# Binder edits against a Fictibacillus DUF4362 domain-containing protein

Target, the DUF4362 domain-containing protein from Fictibacillus: MKLFGFVLLAGAIFFSGCENLGAIRVEDKNGEFKNPMGFNSFFKDVQDQTESKLTFIKYGIEGQRSVEKITYDGDSLKVHQTVDKKFVEEYKCDGIEKQNKQDEFIFVLTDCKDSLKNIELVTVPIEKMKY

Starting minibinder: QISLQRLIRIIYMYVFEYGPRADPDELKEELKEYKLSEKQKEAIRIFVPFARNPKQREALLSLIQ

Co-folded model of the target and the binder:
Amino acid sequence: MKLFGFVLLAGAIFFSGCENLGAIRVEDKNGEFKNPMGFNSFFKDVQDQTESKLTFIKYGIEGQRSVEKITYDGDSLKVHQTVDKKFVEEYKCDGIEKQNKQDEFIFVLTDCKDSLKNIELVTVPIEKMKY
Amino acid sequence: QISLQRLIRIIYMYVFEYGPRADPDELKEELKEYKLSEKQKEAIRIFVPFARNPKQREALLSLIQ
Repeated sequence: MKLFGFVLLAGAIFFSGCENLGAIRVEDKNGEFKNPMGFNSFFKDVQDQTESKLTFIKYGIEGQRSVEKITYDGDSLKVHQTVDKKFVEEYKCDGIEKQNKQDEFIFVLTDCKDSLKNIELVTVPIEKMKY
Repeated sequence: QISLQRLIRIIYMYVFEYGPRADPDELKEELKEYKLSEKQKEAIRIFVPFARNPKQREALLSLIQ
């Protein structure tokens, strides 16, 4: 009887994990960030090997939207970019780094495909990051 | 001669990573030896409004003429 309860709990945990991983939303409007702490939260999730999703939005001069959806599945990062809902590219990376450089944090996607080894995702002024 | 994927990476870096500091003459020099396909020109066209410096936008537009 106790074995059946244990097996059911394991299955429930697996499904509940997926439901708790809502996408972190961050925006960059010419250096004016909305929710810049989201980059640090996503970085921490990846370092903890916790599944996580980041939606990073940038804007063109006439209101065009570039959307980068970055999904960490516990093993690797998948990056999917659209502009005004049209597909631009998709690629995978092994990880993410957070680098200090004077008064800025630089978040870098590491070991990415197609000879792009590392991709600088964003540079955020440290004063905008409360940690 | 240049893949679409590599072209997108170059344009992405020019527009988003280098940003307003990006040198439009260096972009033209880097790409001058390639004959771009219509699909490659369309990919550049998508990025034009994200280049916030007018001279950077002009350089991108010159590549797709």

All structures and binding effects here are model predictions, not experimental findings.

## 1. E17D and Y18K

In the binder's first helix, Glu17 packed against the target's Glu120, putting two negative charges close together, while Tyr18 had no steady contact. Predicted binding was improved, making this the parent sequence. Asp17 stopped packing on Glu120 but stayed near its charge, Lys18 found no partner, and the binder's Gln5 reached target Leu116. These contacts did not clearly explain the gain.

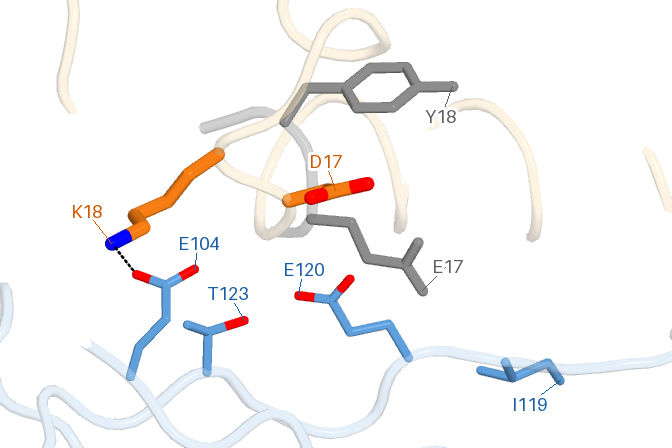
E17D and Y18K near target Ile119 and Glu120, with old side chains in gray, new ones in orange and target residues in blue. Each close-up shows one of several predicted models, with close polar atoms joined by dashes; the description keeps to bonds found in a majority of the models.

## 2. F47T and P49A

Both positions lay in the binder's third helix. Phe47 rested on target Val88, and Pro49 touched Gln64 and formed a backbone hydrogen bond with Ile61. The design was a far poorer predicted binder, with no reliable placement. Threonine may have covered Val88 too poorly, though the alanine could also have contributed.

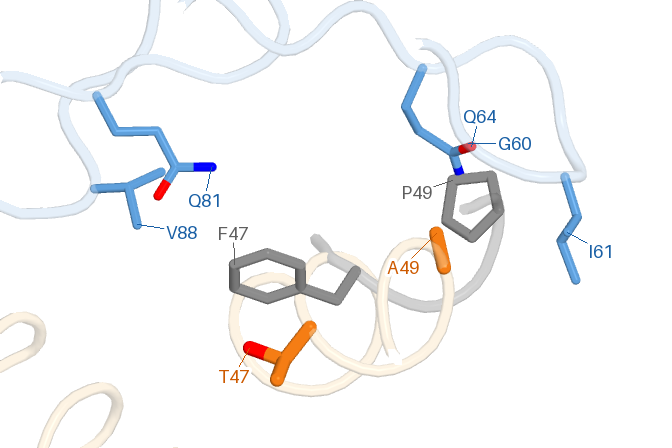
P49A and F47T beside target Ile61, Gln64 and Val88.

## 3. R9F, Y12D, F47H and R52N

Arg9 formed a salt bridge with target Glu89 and touched Leu116 and Ile119. Tyr12 hydrogen-bonded to Lys58 and Glu68, Phe47 covered Val88, and the loop residue Arg52 bonded to Asn30. Predicted binding was greatly reduced, and the pose became uncertain. Removing a cation and adding an anion near the target's glutamates was one plausible cause.

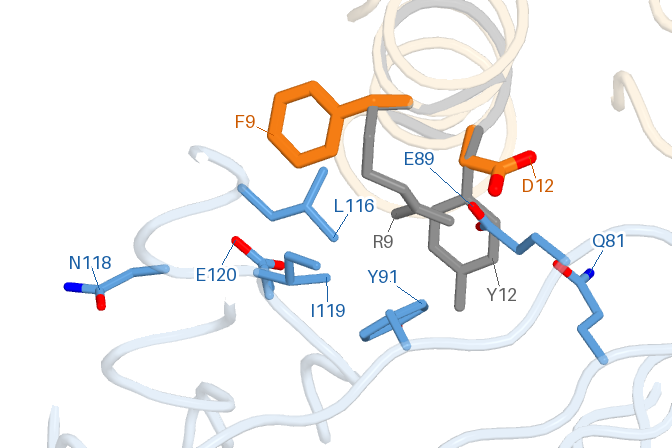
R9F and Y12D near target Gln81, Glu89 and Leu116, with the variant laid onto the earlier pose.

## 4. Q5F and Y12L

Gln5 lay against target Leu116, and Tyr12 bonded to Lys58 and Glu68. The pair was computed to be strongly unfavorable, leaving no dependable complex. Leucine cannot make side-chain hydrogen bonds, which may have mattered among these charged neighbors.

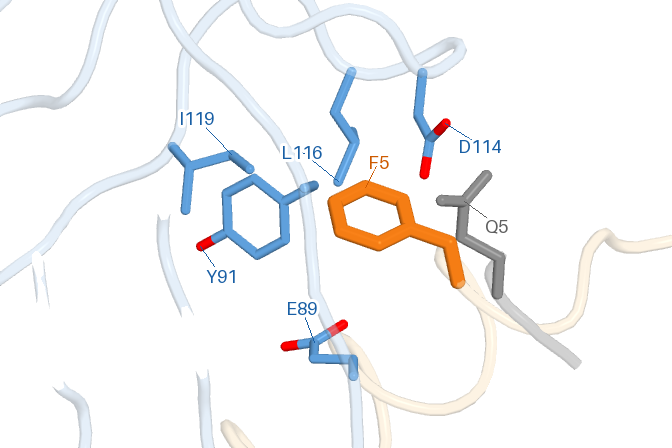
Q5F near target Asp114 and Leu116.

## 5. I8V, D17E, D23S and F50I

Ile8 touched target Val88, Asp17 sat near Glu120, and Asp23 had no steady contact. Phe50 spread across Tyr59, Gly60, Gln64, Arg65, Ser66 and Val83. Together the edits were predicted to impair binding severely, and no convincing pose emerged. F50I was the main suspect, since a branched side chain cannot easily reproduce a ring's broad, flat contact.

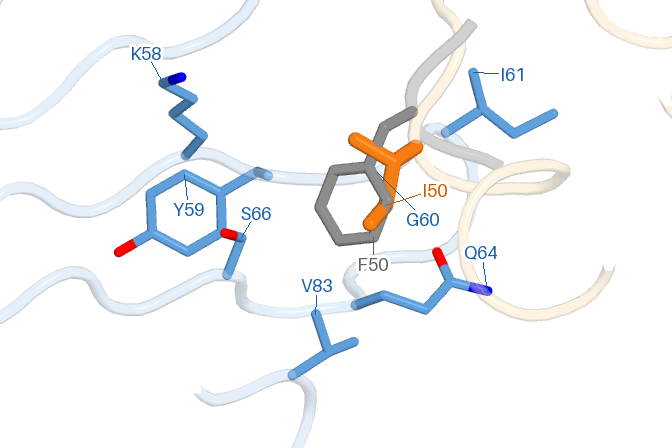
F50I against target Tyr59, Gly60, Ser66 and Val83, with the variant laid onto the earlier pose.

## 6. P49M and R52K

Pro49 bonded through its backbone to target Ile61, while Arg52 bonded to Asn30 and leaned on Ile61. Predicted binding was sharply reduced. With the binder's position unresolved, contacts offered no explanation, and neither edit could be blamed individually.

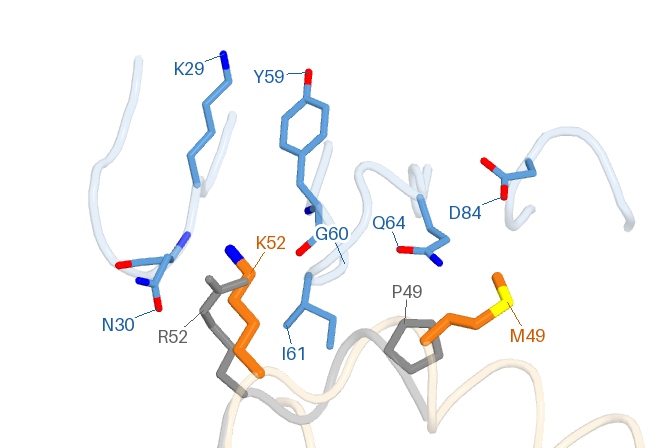
R52K and P49M near target Asn30, Ile61 and Gln64, with the variant laid onto the earlier pose.

## 7. K18P and I46V

Lys18 had no lasting target contact, and Ile46 packed against target Val83. This was a much poorer predicted binder that could not be placed reliably. Proline may have distorted the first helix, and the shorter valine may have loosened the packing.

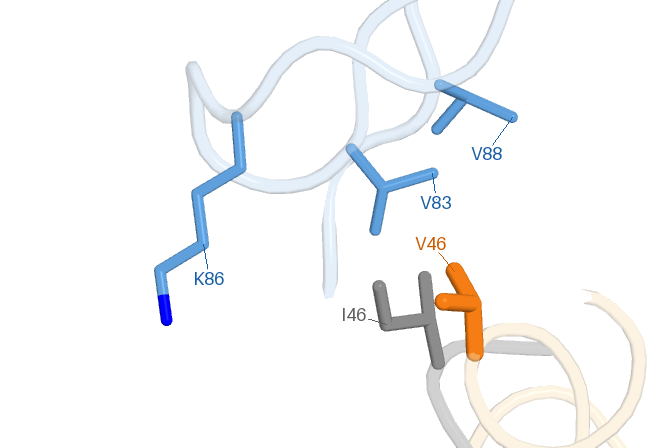
I46V beside target Val83, Lys86 and Val88.

## 8. I8V and I46L

The two isoleucines met target strand residues, Ile8 at Val88 and Ile46 at Val83. Predicted binding was essentially unchanged, so the parent sequence stayed. Val8 touched Val88 and Glu89, Leu46 kept Val83, and the binder's Phe47 also reached Val83. These similar hydrophobic side chains apparently preserved the packing.

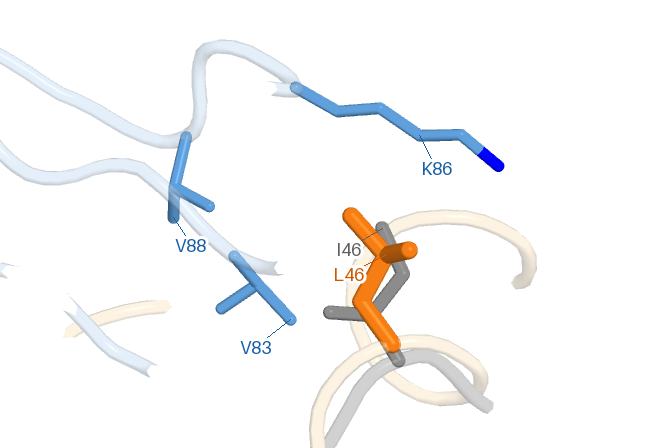
I46L beside target Val83, Lys86 and Val88.

## 9. I8M and Y12D

Ile8 rested on target Val88, and Tyr12 bonded to Lys58 and Glu68. The edits were computed to be highly unfavorable, with no trustworthy pose. Aspartate had now appeared in two large losses, consistent with repulsion from Glu68 or Glu89, though it was never tried alone.

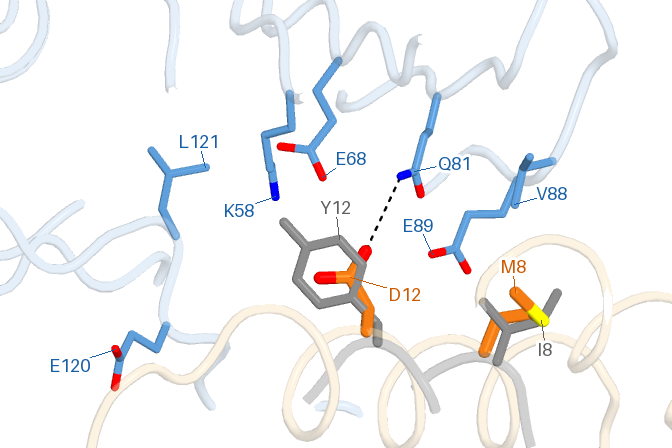
Y12D and I8M among target Lys58, Glu68, Val88 and Glu89.

## 10. Y12S and A51W

Tyr12 reached target Lys58 and Glu68, while the loop residue Ala51 only grazed Ile61. Predicted binding was greatly reduced, and the arrangement was left uncertain. Serine may have been too short to find a hydrogen-bond partner, or tryptophan may have crowded the loop.

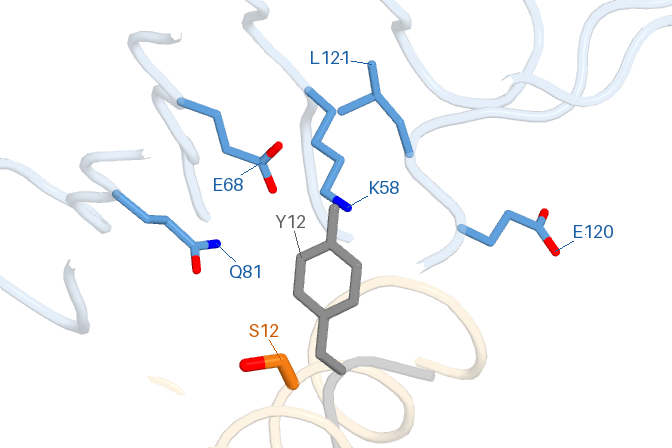
Y12S near target Lys58, Glu68 and Gln81.

## 11. F16M and I46Q

Phe16 lay on target Lys58, and Ile46 on Val83. The pair was predicted to impair binding heavily, yielding no credible complex. Either losing the ring against lysine's carbon chain or setting a polar amide against valine could have been responsible.

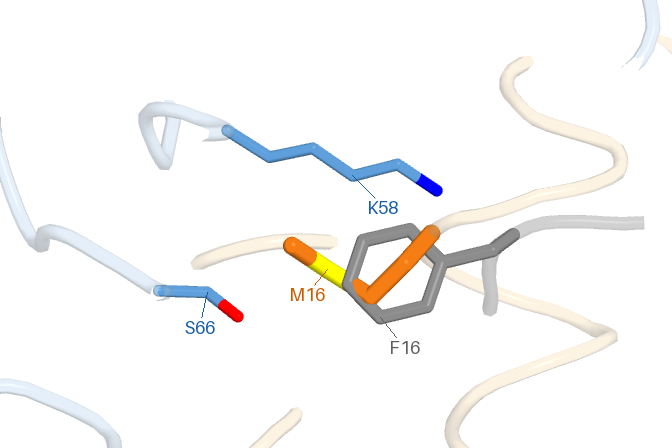
F16M beside target Lys58 and Ser66.

## 12. I8L and R52Q

Ile8 touched target Val88, and Arg52 bonded to Asn30 while packing on Ile61. The design was a poorer predicted binder. Leu8 kept Val88 and added Glu89, but Gln52 only brushed Asn30. Elsewhere, the binder's Phe47 gained Gln81 and its Gln5 lost Leu116. The shorter, neutral side chain at 52 was the likelier cause, since the hydrogen bond disappeared.

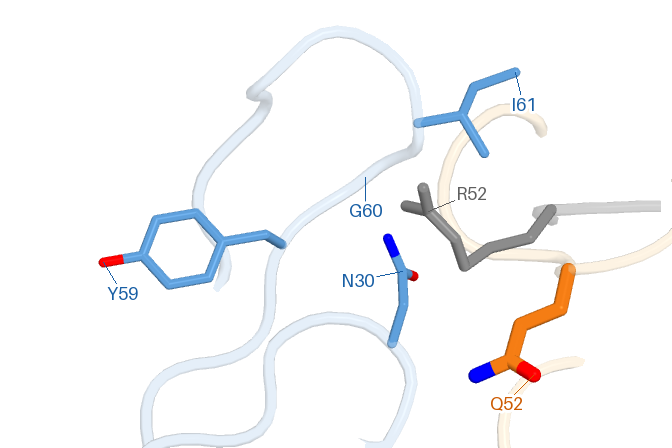
R52Q near target Asn30, Tyr59 and Ile61.

## 13. Y12N, D17E, P20A and K28I

Tyr12 bonded to target Lys58 and Glu68, and Asp17 sat near Glu120's like charge. Neither Pro20, in a loop, nor Lys28, in the second helix, made steady contact. Predicted binding was improved, and this became the parent sequence.

Asn12 switched partners, hydrogen-bonding to Gln81 and Glu89, and the restored Glu17 packed on Glu120. Ala20 and Ile28 still had no partners. The binder's Arg21 gained a salt bridge with Glu120 and its Phe16 reached Ser66, while Gln5 lost Leu116 and Arg9 lost Ile119. Unlike aspartate, asparagine can donate a hydrogen bond to glutamate without repelling it. That may have helped, but no edit was isolated.

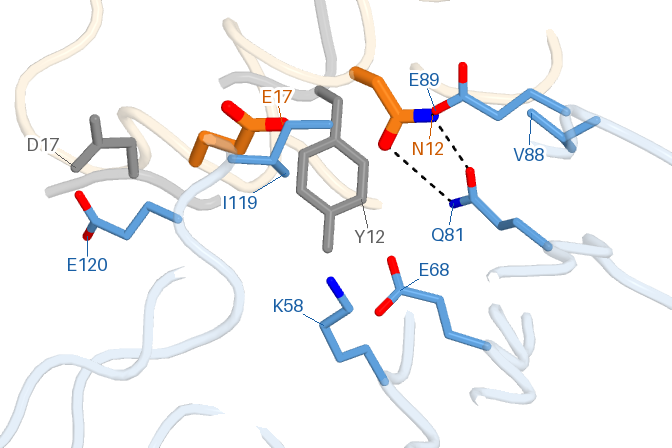
Y12N and D17E near target Gln81, Glu89 and Glu120.

## 14. I8H, R9Q, E17D and F50A

Ile8 touched target Val88 and Glu89, Arg9 paired with Glu89, Glu17 met Glu120, and Phe50 covered its broad patch around Gly60 and Ser66. The result was a far poorer predicted binder without a dependable pose. Removing both the ring and the salt bridge probably cost too much.

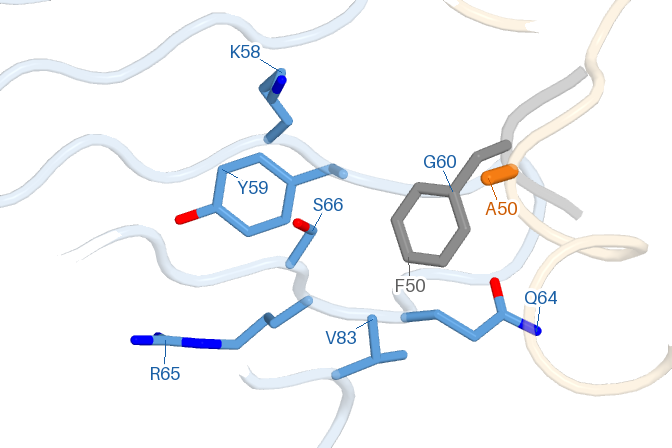
F50A facing target Tyr59, Gly60, Ser66 and Val83, with the variant laid onto the earlier pose.

## 15. Q5K and P49Y

Gln5 now lacked a steady contact, while Pro49 touched target Gln64 and bonded to Ile61's backbone. Predicted binding was about the same, and the edits were not kept. Lys5 formed a salt bridge with Asp114. Tyr49 retained the backbone bond and packed on Ile61, Glu62 and Gln64, but the binder's Arg52 stopped packing on Asn30. Proline thus seemed dispensable, and the extra contacts brought no net gain.

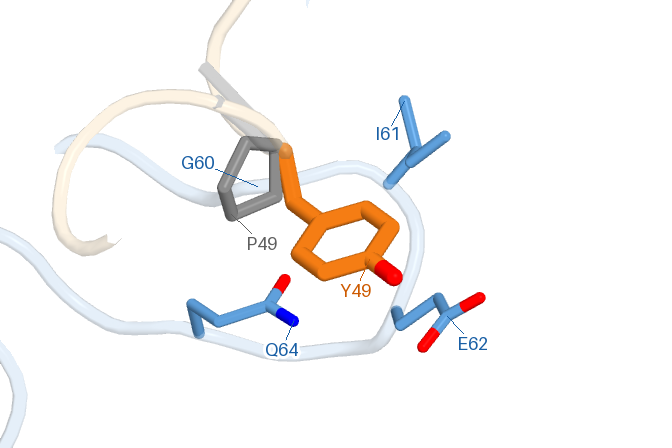
P49Y beside target Ile61, Glu62 and Gln64.

## 16. F47I and R52K

Phe47 covered target Val88, and Arg52 touched Asn30 but no longer bonded to it. The pair was computed to be favorable, giving a new parent sequence. Ile47 kept Val88, while Lys52 hydrogen-bonded to Asn30 and the backbone of Tyr59. Those bonds plausibly contributed, suggesting that design 6 suffered from P49M or its different background.

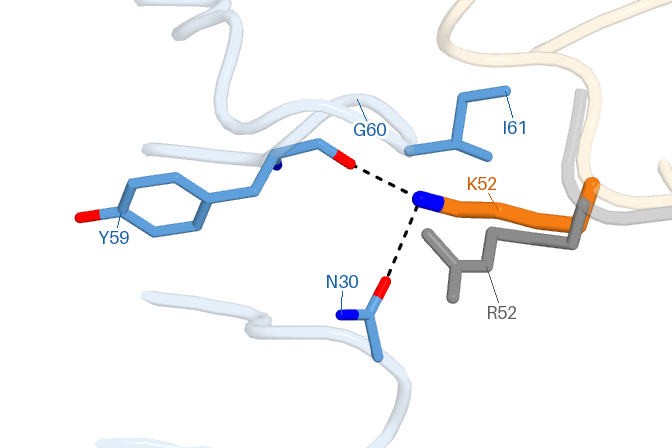
R52K near target Asn30, Tyr59 and Gly60.

## 17. Q5R, I8L, R9Y and I46V

Gln5 grazed target Asp114, Ile8 touched Val88 and Glu89, Arg9 paired with Glu89 and touched Leu116, and Ile46 met Val83 and Lys86. Predicted binding was severely reduced, with no reliable placement. The lost salt bridge was a likely contributor, and I46V again accompanied a large loss.

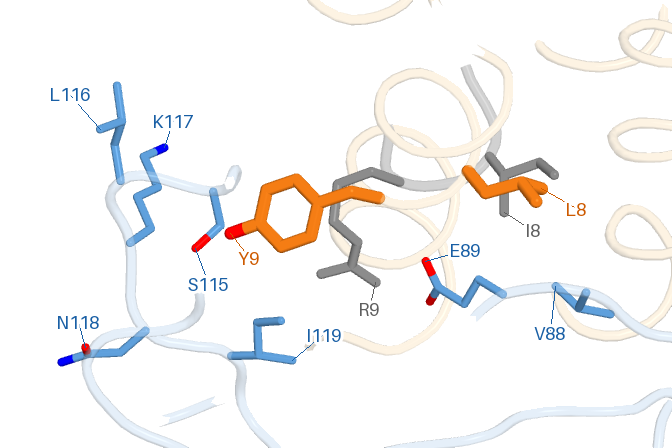
R9Y and I8L near target Val88, Glu89 and Leu116.

## What this target wants from a binder

Design 16 was the best overall, a far better predicted binder than the start, with a confidently modelled interface. It carried Y12N, Y18K, P20A, K28I, F47I and R52K.

Final sequence: QISLQRLIRIINMYVFEKGARADPDELIEELKEYKLSEKQKEAIRIIVPFAKNPKQREALLSLIQ

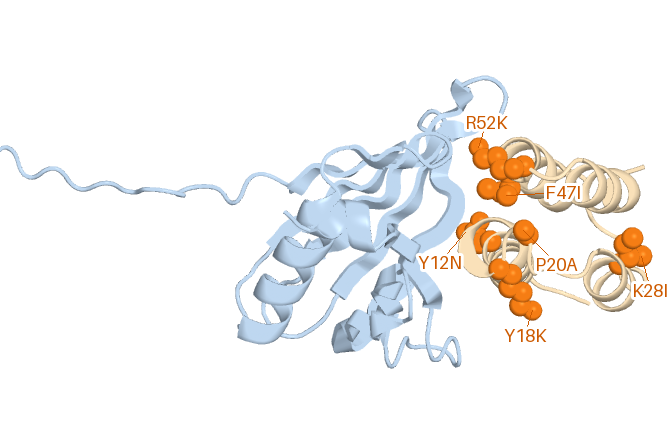
The final complex, with the target in pale blue, the binder in pale orange and side chains differing from the start as orange spheres.

Since edits always came in groups, preferences at single positions remain inferences. The predictions favor hydrophobic cover for the target's strands: binder Phe50 across the patch around Gly60 and Ser66, Phe16 on Lys58, Ile or Leu at 46 on Val83, and Ile47 and Ile or Val at 8 on Val88.

Around that cover, they favor well-matched polar partners: binder Arg9 for target Glu89, Asn12 for Gln81 and Glu89, Arg21 for Glu120, and Lys52 for Asn30 and the Tyr59 backbone. Position 49 kept its backbone bond to Ile61 as either proline or tyrosine.

The predictions argue against shrinking Phe50, removing Arg9's charge, placing Asp, Leu or Ser at 12, using polar residues at 46 or 47, shortening 46 to valine or 52 to an amide, and putting proline in the first helix.